Editing a minibinder against an RNA 2',3'-cyclic phosphodiesterase

A histidine, with a threonine two places along the same strand, marks this site on the RNA 2',3'-cyclic phosphodiesterase from Bacillaceae. Around it lie aromatic and basic side chains, bordered by loops and the start of the target chain. Every structure and effect described here is computed, and none is measured.

Target sequence: MSTQNHFFIAIPLPEYLIEEMSIYLKELKNEFAFTRWVHPEDLHITLAFLGAGNEEKLAEIKDSMTAIAQDASGFSLKMSGLGTFGNPQSPRIFWHGIVESAELNLLRDRVYEACEKIGFDLDRRSFHPHITLARKWQGPAFQQYSALSDQARTDTFKVKEFVLYQTHLHKLPKYEKIGIFPLKQE

Starting binder sequence: MRAAIRRLYRRFIAKLDRSIEESRAEGDGENVQDLRLLKDMVREAFEDDNDEYFFDLYRTYLRNLQ

Predicted complex (target, then binder):
């Protein structure tokens, strides 16, 4: 087993939505020829990729995330639209979008600032919140599957927590919650 | 005696580095993280002379990442 472990911070989906997404992903698999589908229990909205971490930095992360969570109220997100990243005719990533949320952006900004202060080297690209569903198209040119609006979900769900995940490449599902940070419930 | 495995190791690391770069360019941050973790595991397996595990990692890459 590797002695090096990698981590990220993300918003998990609520359990009832995970169950609904399990059925949804099966339906999407029948329509779209992506080669790697995300396990329903691994679905999430990433806030920050941390990479490798040691016990001391992880303890600092857990303390900082707890403090951030205690100062943030729960908020709602709405799913909006299906999309892709990469080559439009052979996309790399297939994802479900999230309606813009000032609360989500603020939470991510606070998480980013705290992680950088602790010493993590984070990606500076703009925040584009989404739920990755699948990777690597292997069908005919993707444009013939462009009826994405008919397949998109519009669920609203409450964000009650965010999580520090550890990745285990040999497991399915592969992401373990090693820190859970409940938001303030008012 | 381990020259063949060392050559495969060098090729595997190079292939992982290219995959990481491609994933980063396409905005696939999760895949970048997974590939970097795999690279660390491959390096450790090779340095520990754990050939069985090294080949398991290589097969995992070929099956899931090509």
């Amino acid at each position: 087993m590797s002695t090096q472990n990698h981590f990220f911070i993300a918003i998990p989906l609520p359990e009832y939505l995970i169950e609904e997404m399990s059925i949804y992903l099966k339906e999407l698999k029948n329509e779209f020829a992506f080669t790697r589908w995300v396990h329903p229990e691994d679905l999430h909205i990433t806030l920050a990729f941390l990479g490798a971490g040691n016990e001391e930095k992880l303890a600092e992360i857990k303390d900082s995330m707890t403090a951030i969570a205690q100062d943030a109220s729960g908020f709602s997100l709405k799913m909006s639209g299906l999309g892709t990243f990469g080559n439009p005719q052979s996309p790399r990533i297939f994802w479900h979008g999230i309606v813009e949320s000032a609360e989500l952006n603020l939470l991510r900004d606070r998480v980013y600032e705290a992680c950088e202060k602790i010493g993590f080297d984070l990606d500076r690209r703009s925040f584009h919140p989404h739920i990755t569903l699948a990777r690597k198209w292997q069908g005919p040119a993707f444009q013939q599957y462009s009826a994405l609006s008919d397949q998109a979900r519009t669920d609203t769900f409450k964000v009650k927590e965010f999580v520090l995940y550890q990745t285990h490449l040999h497991k399915l599902p592969k992401y373990e919650k090693i820190g859970i940070f409940p938001l303030k419930q008012e | 005696m381990r020259a063949a495995i060392r050559r495969l190791y060098r090729r595997f690391i190079a292939k992982l580095d290219r995959s990481i770069e491609e994933s980063r360019a396409e905005g696939d941050g999760e895949n970048v993280q997974d590939l970097r973790l795999l690279k660390d595991m491959v390096r450790e397996a090779f340095e520990d002379d754990n050939d069985e595990y090294f080949f398991d990692l290589y097969r995992t890459y070929l099956r899931n990442l090509q």

The binder has 66 residues and three helices, with helix 2 making most of the contacts. Each design is built on the best so far, called the reference, and compared with it.

What happens with p.Leu37Tyr/p.Leu38Trp in helix 2? Result: The pair is computed to be unfavorable. Tyr37 keeps the leucine's contacts with target His6, Thr167 and Leu169 and adds Thr3, while Trp38 reaches target His170 as well as Leu169. Elsewhere, hydrogen bonds to target Arg125 and Thr46 disappear, so the larger rings may shift the binder. The starting design remains the reference.

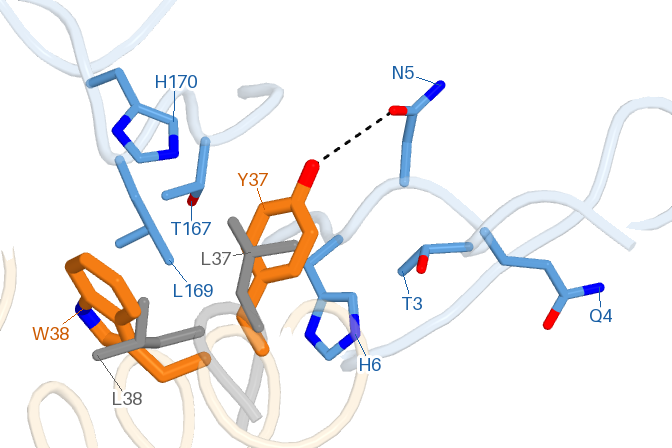
p.Leu37Tyr/p.Leu38Trp beside target His6, Thr167, Leu169 and His170, with old side chains gray, new ones orange and target residues blue. These views use one predicted model apiece and draw its polar contacts as dashes; the text goes by what most predictions agree on, which may be fewer bonds.

How does p.Met41Arg, further along helix 2, fare? Result: This edit is computed to be favorable and enters the reference. Methionine lies against target Ser2 and His170, whereas arginine hydrogen-bonds to target Asn5 and the backbone of Gln4. A long hydrogen-bond donor probably suits this polar stretch.

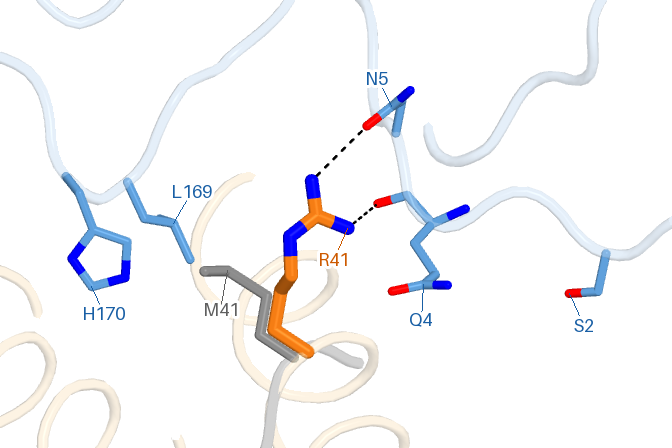
p.Met41Arg with target Ser2, Gln4, Asn5 and His170.

What does p.Leu37His do? Result: It is computed to be strongly unfavorable and is dropped. Histidine touches the same target residues as leucine, His6, Thr167 and Leu169, although binder Glu30 trades a hydrogen bond to target Thr46 for one to Tyr175. A flat, polar ring plausibly fits this partly nonpolar patch less well than a branched hydrocarbon.

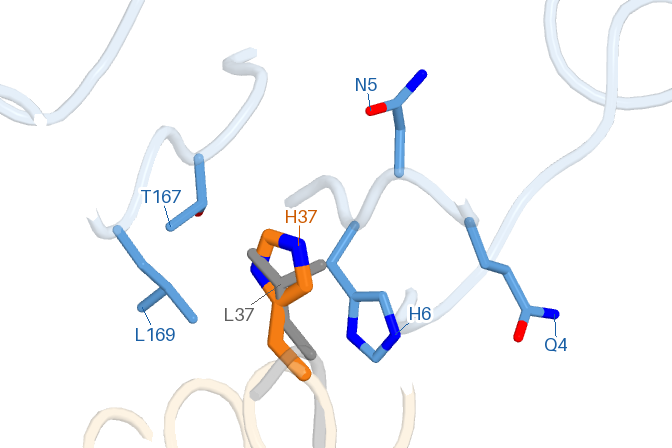
p.Leu37His among target His6, Thr167 and Leu169.

What follows from p.Thr60Trp in helix 3? Result: The computed effect is neutral, so threonine stays. Its hydrogen bond to target His170 gives way to tryptophan packing against Leu169 and His170, apparently an even exchange.

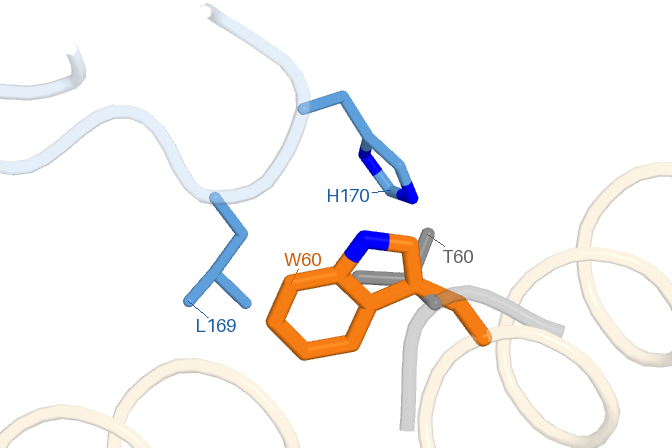
p.Thr60Trp next to target Leu169 and His170.

How does p.Glu30Asp/p.Leu57Asn compare? Result: This design is computed to be unfavorable and is set aside. In helix 2, Asp30 retains the glutamate's hydrogen bonds to target His44 and Thr46, its packing on Phe49 and its salt bridge to Arg135. In helix 3, position 57 loses only a faint contact with target His170. The contacts leave the decline unexplained.

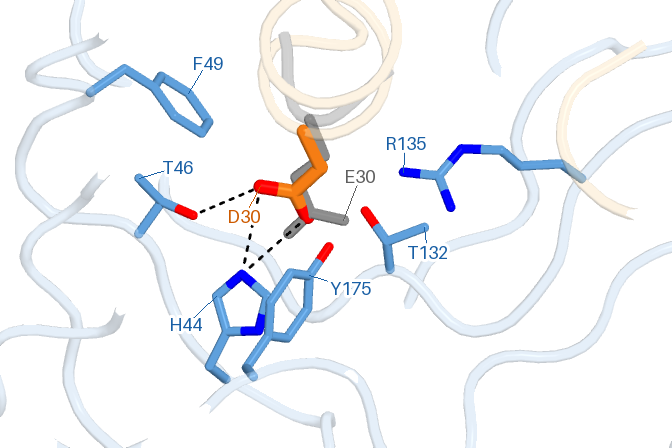
p.Glu30Asp with target His44, Thr46, Phe49 and Arg135.

What comes of p.Asp40Thr/p.Asp56Leu? Result: Together the edits are computed to be unfavorable, and neither is kept. Binder Asp40 in helix 2 hydrogen-bonds to target His6, but threonine turns to Gln4 instead. Leu56 in helix 3 rests on target His170, which the aspartate only grazes. Losing the side-chain bond to His6 may matter, though either edit could be responsible.

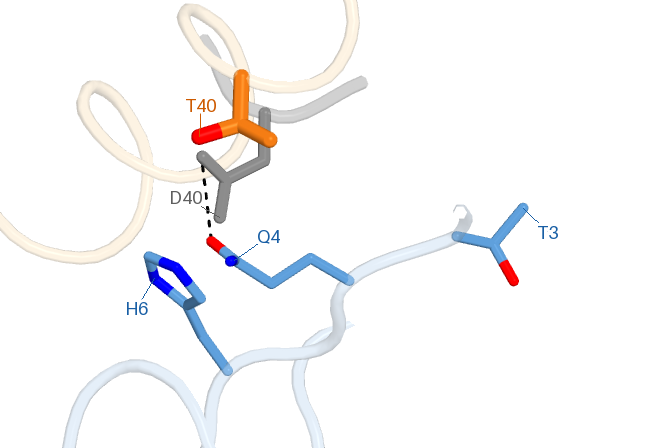
p.Asp40Thr near target Gln4 and His6.

What is the effect of p.Gln33Asn/p.Asp40Glu in helix 2? Result: The combination is computed to be unfavorable, leaving the reference unchanged. Binder Gln33 lies on target Phe49 and bonds to the backbone of Phe7 and Gly51. The shorter asparagine keeps Gly51 and gains a bond to His6 through its own backbone, but loses Phe7 and Phe49. Since Glu40 still bonds to target His6, reduced reach at 33 is a possible cause.

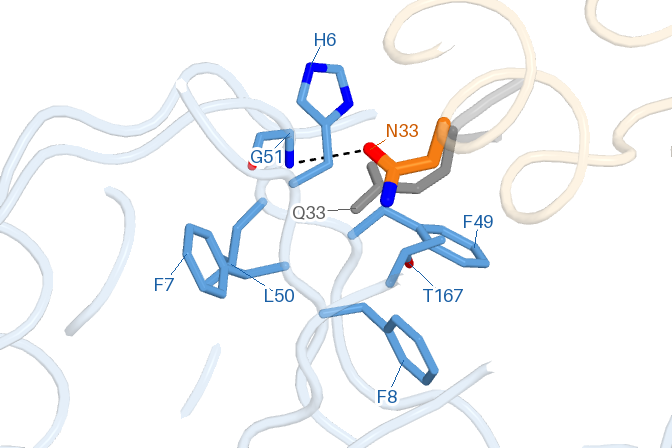
p.Gln33Asn with target His6, Phe7, Phe49 and Gly51.

Where does p.Glu30Gln/p.Arg63Glu lead? Result: The pair is computed to be favorable and becomes part of the reference. Binder Gln30 gives up the salt bridge to target Arg135 and the bond to Thr46, keeps His44 and Phe49, packs against Phe8 and Tyr175, and hydrogen-bonds to Tyr175. A neutral amide may sit more comfortably among these rings than a charge. Glu63 in helix 3 has no stable target contact, but removing an arginine near target Arg36 could also help.

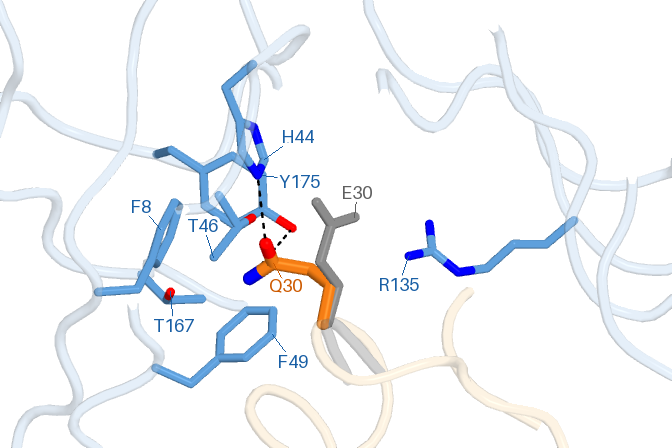
p.Glu30Gln among target Phe8, His44, Phe49, Arg135 and Tyr175.

What about p.Gly29His/p.Asn64Ser? Result: The design is computed to be strongly unfavorable and is discarded. In the reference, binder Gly29 in helix 2 brushes target Phe49, and Asn64 in helix 3 brushes target Arg36 and Leu169. The edited binder has no reliably predicted placement, so its contacts cannot be interpreted.

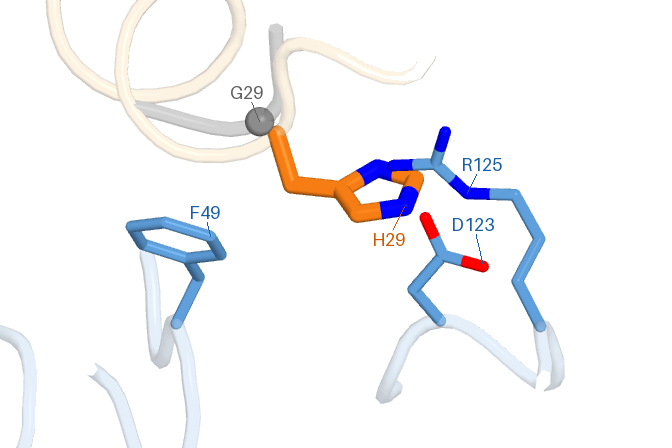
p.Gly29His laid onto the earlier design's pose, near target Phe49 and Arg125.

How does p.Gln33Glu/p.Arg41Gln perform? Result: No clear change is computed, and the reference stands. Binder Glu33 stays on target Phe49 but loses the backbone bonds to Phe7 and Gly51, as expected without an amide donor. Gln41 loses the bonds to target Gln4 and Asn5. New packing of binder Asp34 and Leu65 on target Leu169 may compensate.

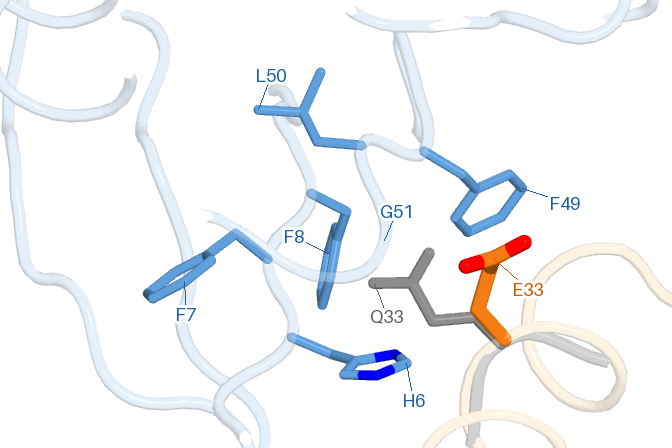
p.Gln33Glu with target Phe7, Phe49 and Gly51.

What does p.Ser23Asp in helix 1 do? Result: It is computed to be neutral and is not carried forward. A glancing contact with target Arg92 becomes a salt bridge, whose benefit is perhaps offset by the cost of stripping water from both charges.

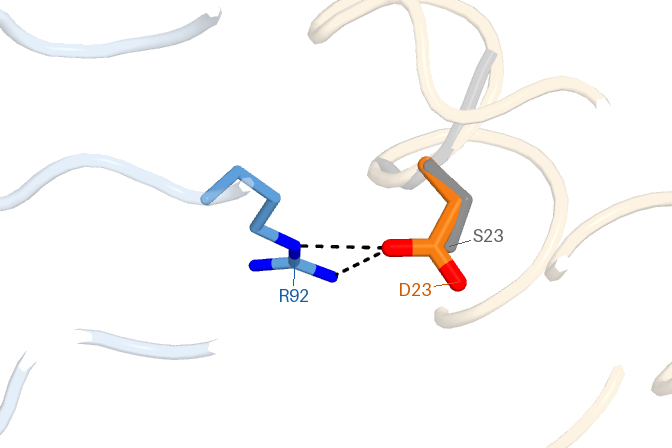
p.Ser23Asp beside target Arg92.

What happens with p.Gly27Val/p.Glu44Gln? Result: These edits are computed to be unfavorable, and both are dropped. Val27, in the binder loop before helix 2, packs against target Phe85. Binder position 44 exchanges a light touch on target Thr3 for equally light ones on Met1 and Ser2. The contacts give no clear reason, though valine may strain a turn that glycine accommodates.

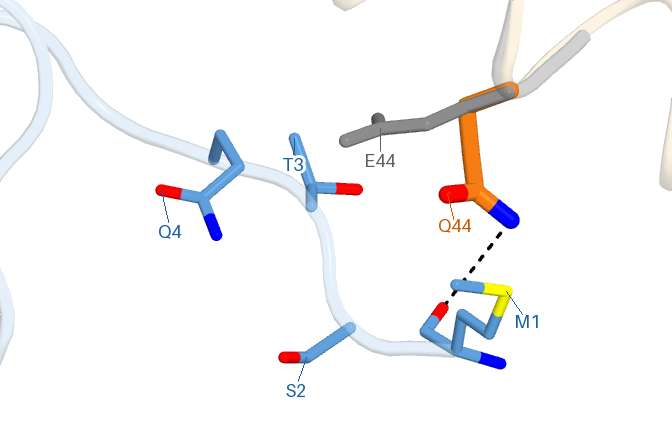
p.Glu44Gln near target Met1, Ser2 and Thr3.

How does p.Ser23Asn/p.Gln33Glu compare? Result: This pair is computed to be favorable and joins the reference. Binder Asn23 only skims target Arg92, as serine does. Glu33 again keeps target Phe49 while losing the bonds to the Phe7 and Gly51 backbone. Those bonds seem dispensable, but the contacts do not account for the gain.

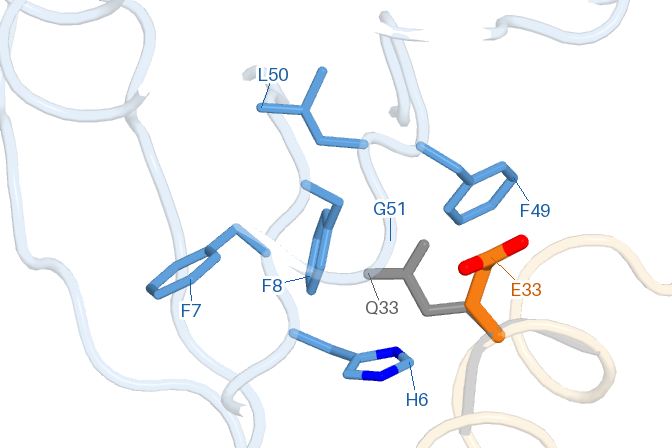
p.Gln33Glu with target Phe7, Phe49 and Gly51.

What comes of p.Leu38Ala/p.Arg41Gln? Result: The design is computed to be favorable and becomes the reference. Binder Ala38 largely withdraws from target Leu169. Gln41 loses target Asn5 but keeps the bond to the Gln4 backbone and packs on Ser2. Binder Leu37 now reaches target Asn5, and binder Glu44 engages target Ser2. Smaller side chains may let helix 2 settle against the start of the target chain, although neither edit is tested alone.

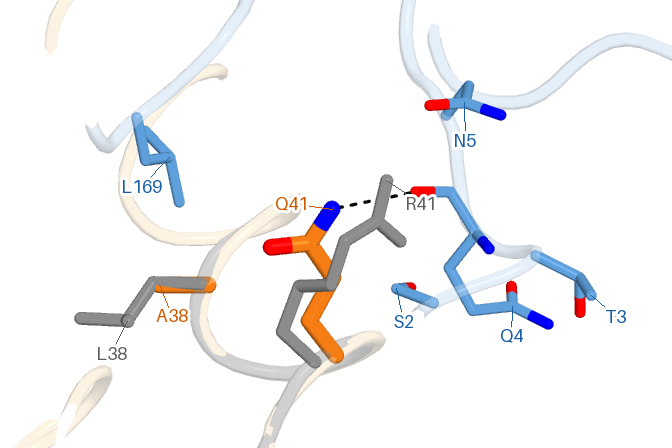
p.Leu38Ala/p.Arg41Gln with target Ser2, Gln4, Asn5 and Leu169.

What is the effect of p.Gly29His/p.Asn64Asp? Result: A strongly unfavorable change is computed, so the reference holds. Binder His29 packs against target Phe49 and Arg125 and hydrogen-bonds to Arg125, while Asp64 drifts from target Arg36. Meanwhile, binder Gln41, Asp56 and Leu65 lose contacts with target Gln4, His170 and Leu169, respectively. Histidine may wedge the binder out of place, but both designs containing it also change Asn64.

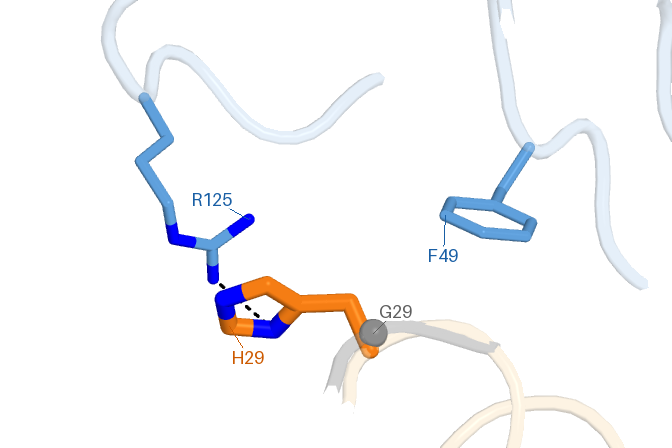
p.Gly29His beside target Phe49 and Arg125.

How does p.Asp34Met/p.Leu37His in helix 2 fare? Result: It is computed to be strongly unfavorable and is not kept. Binder Met34 touches target Leu169 and Lys174 but cannot reproduce the aspartate's salt bridge to Lys174 or hydrogen bond to Tyr175. His37 loses target Asn5, and binder Gln41 lets go of target Ser2 and Gln4. Because His37 alone carries a large predicted penalty, the share due to Met34 is unknown.

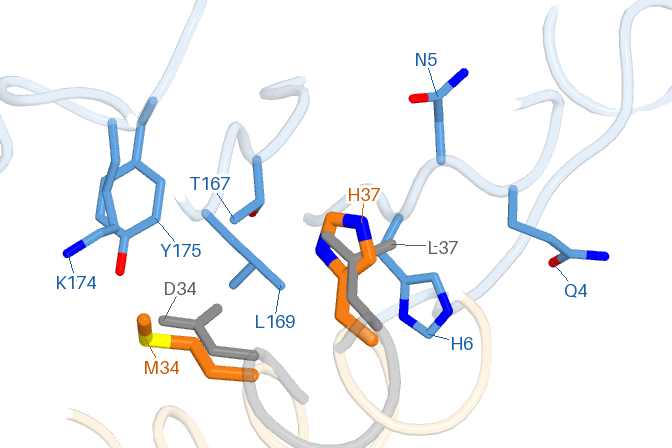
p.Asp34Met/p.Leu37His with target Asn5, His6, Leu169, Lys174 and Tyr175.

What does p.Leu65Arg, at the end of helix 3, do? Result: The edit is computed to be strongly unfavorable and is set aside. Leucine packs against target Leu169, whereas arginine offers only a bond from its backbone to target Lys136. Binder Asp56 and Thr60 also lose target His170, and Gln41 loses the Gln4 backbone. The leucine probably anchors helix 3 in a way that a positive charge near this basic surface cannot.

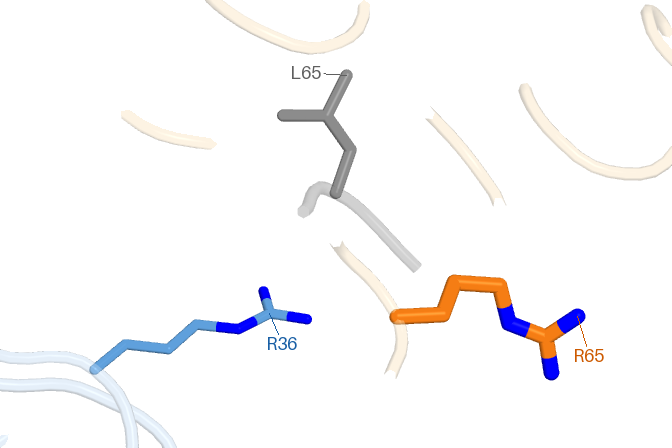
p.Leu65Arg near target Arg36, with the old binder laid onto the new pose.

The best design overall is p.Ser23Asn/p.Glu30Gln/p.Gln33Glu/p.Leu38Ala/p.Met41Gln/p.Arg63Glu. It is computed to be far more favorable than the start, with a confidently predicted interface.

Final binder sequence: MRAAIRRLYRRFIAKLDRSIEENRAEGDGQNVEDLRLAKDQVREAFEDDNDEYFFDLYRTYLENLQ

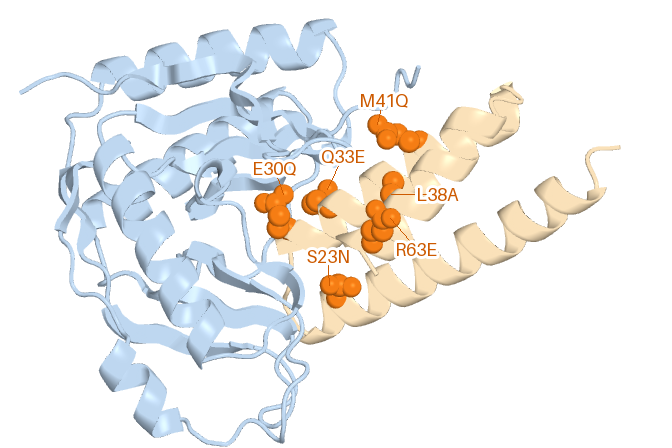
The whole final complex, with the target pale blue, the binder pale orange and side chains that differ from the start as orange spheres.

For this target, the predictions favor leucine at binder positions 37 and 65, both against target Leu169. These have the clearest support, since a single edit at either carries a large computed penalty. They also favor a long hydrogen-bond donor at binder position 41, facing the target Gln4 backbone.

With less certainty, because the evidence comes from paired edits, they favor a neutral amide at binder position 30, among target His44, Phe8, Phe49 and Tyr175, a side chain at 33 long enough to reach Phe49, and a small one at 38. In the modelled complex, binder Glu26, Asp28 and Asp34 pair with target Arg92, Arg135 and Lys174. Binder Asp40 bonds to target His6, Glu44 to Ser2 and Thr3, and Asp56 and Thr60 to His170.

The predictions argue against histidine at binder position 37 and arginine at 65 and, more tentatively, against large rings at 37 and 38 or replacing Gly27, Gly29 or Asn64. Extra contacts alone are a poor guide: they seem to help only when the rest of the interface stays seated.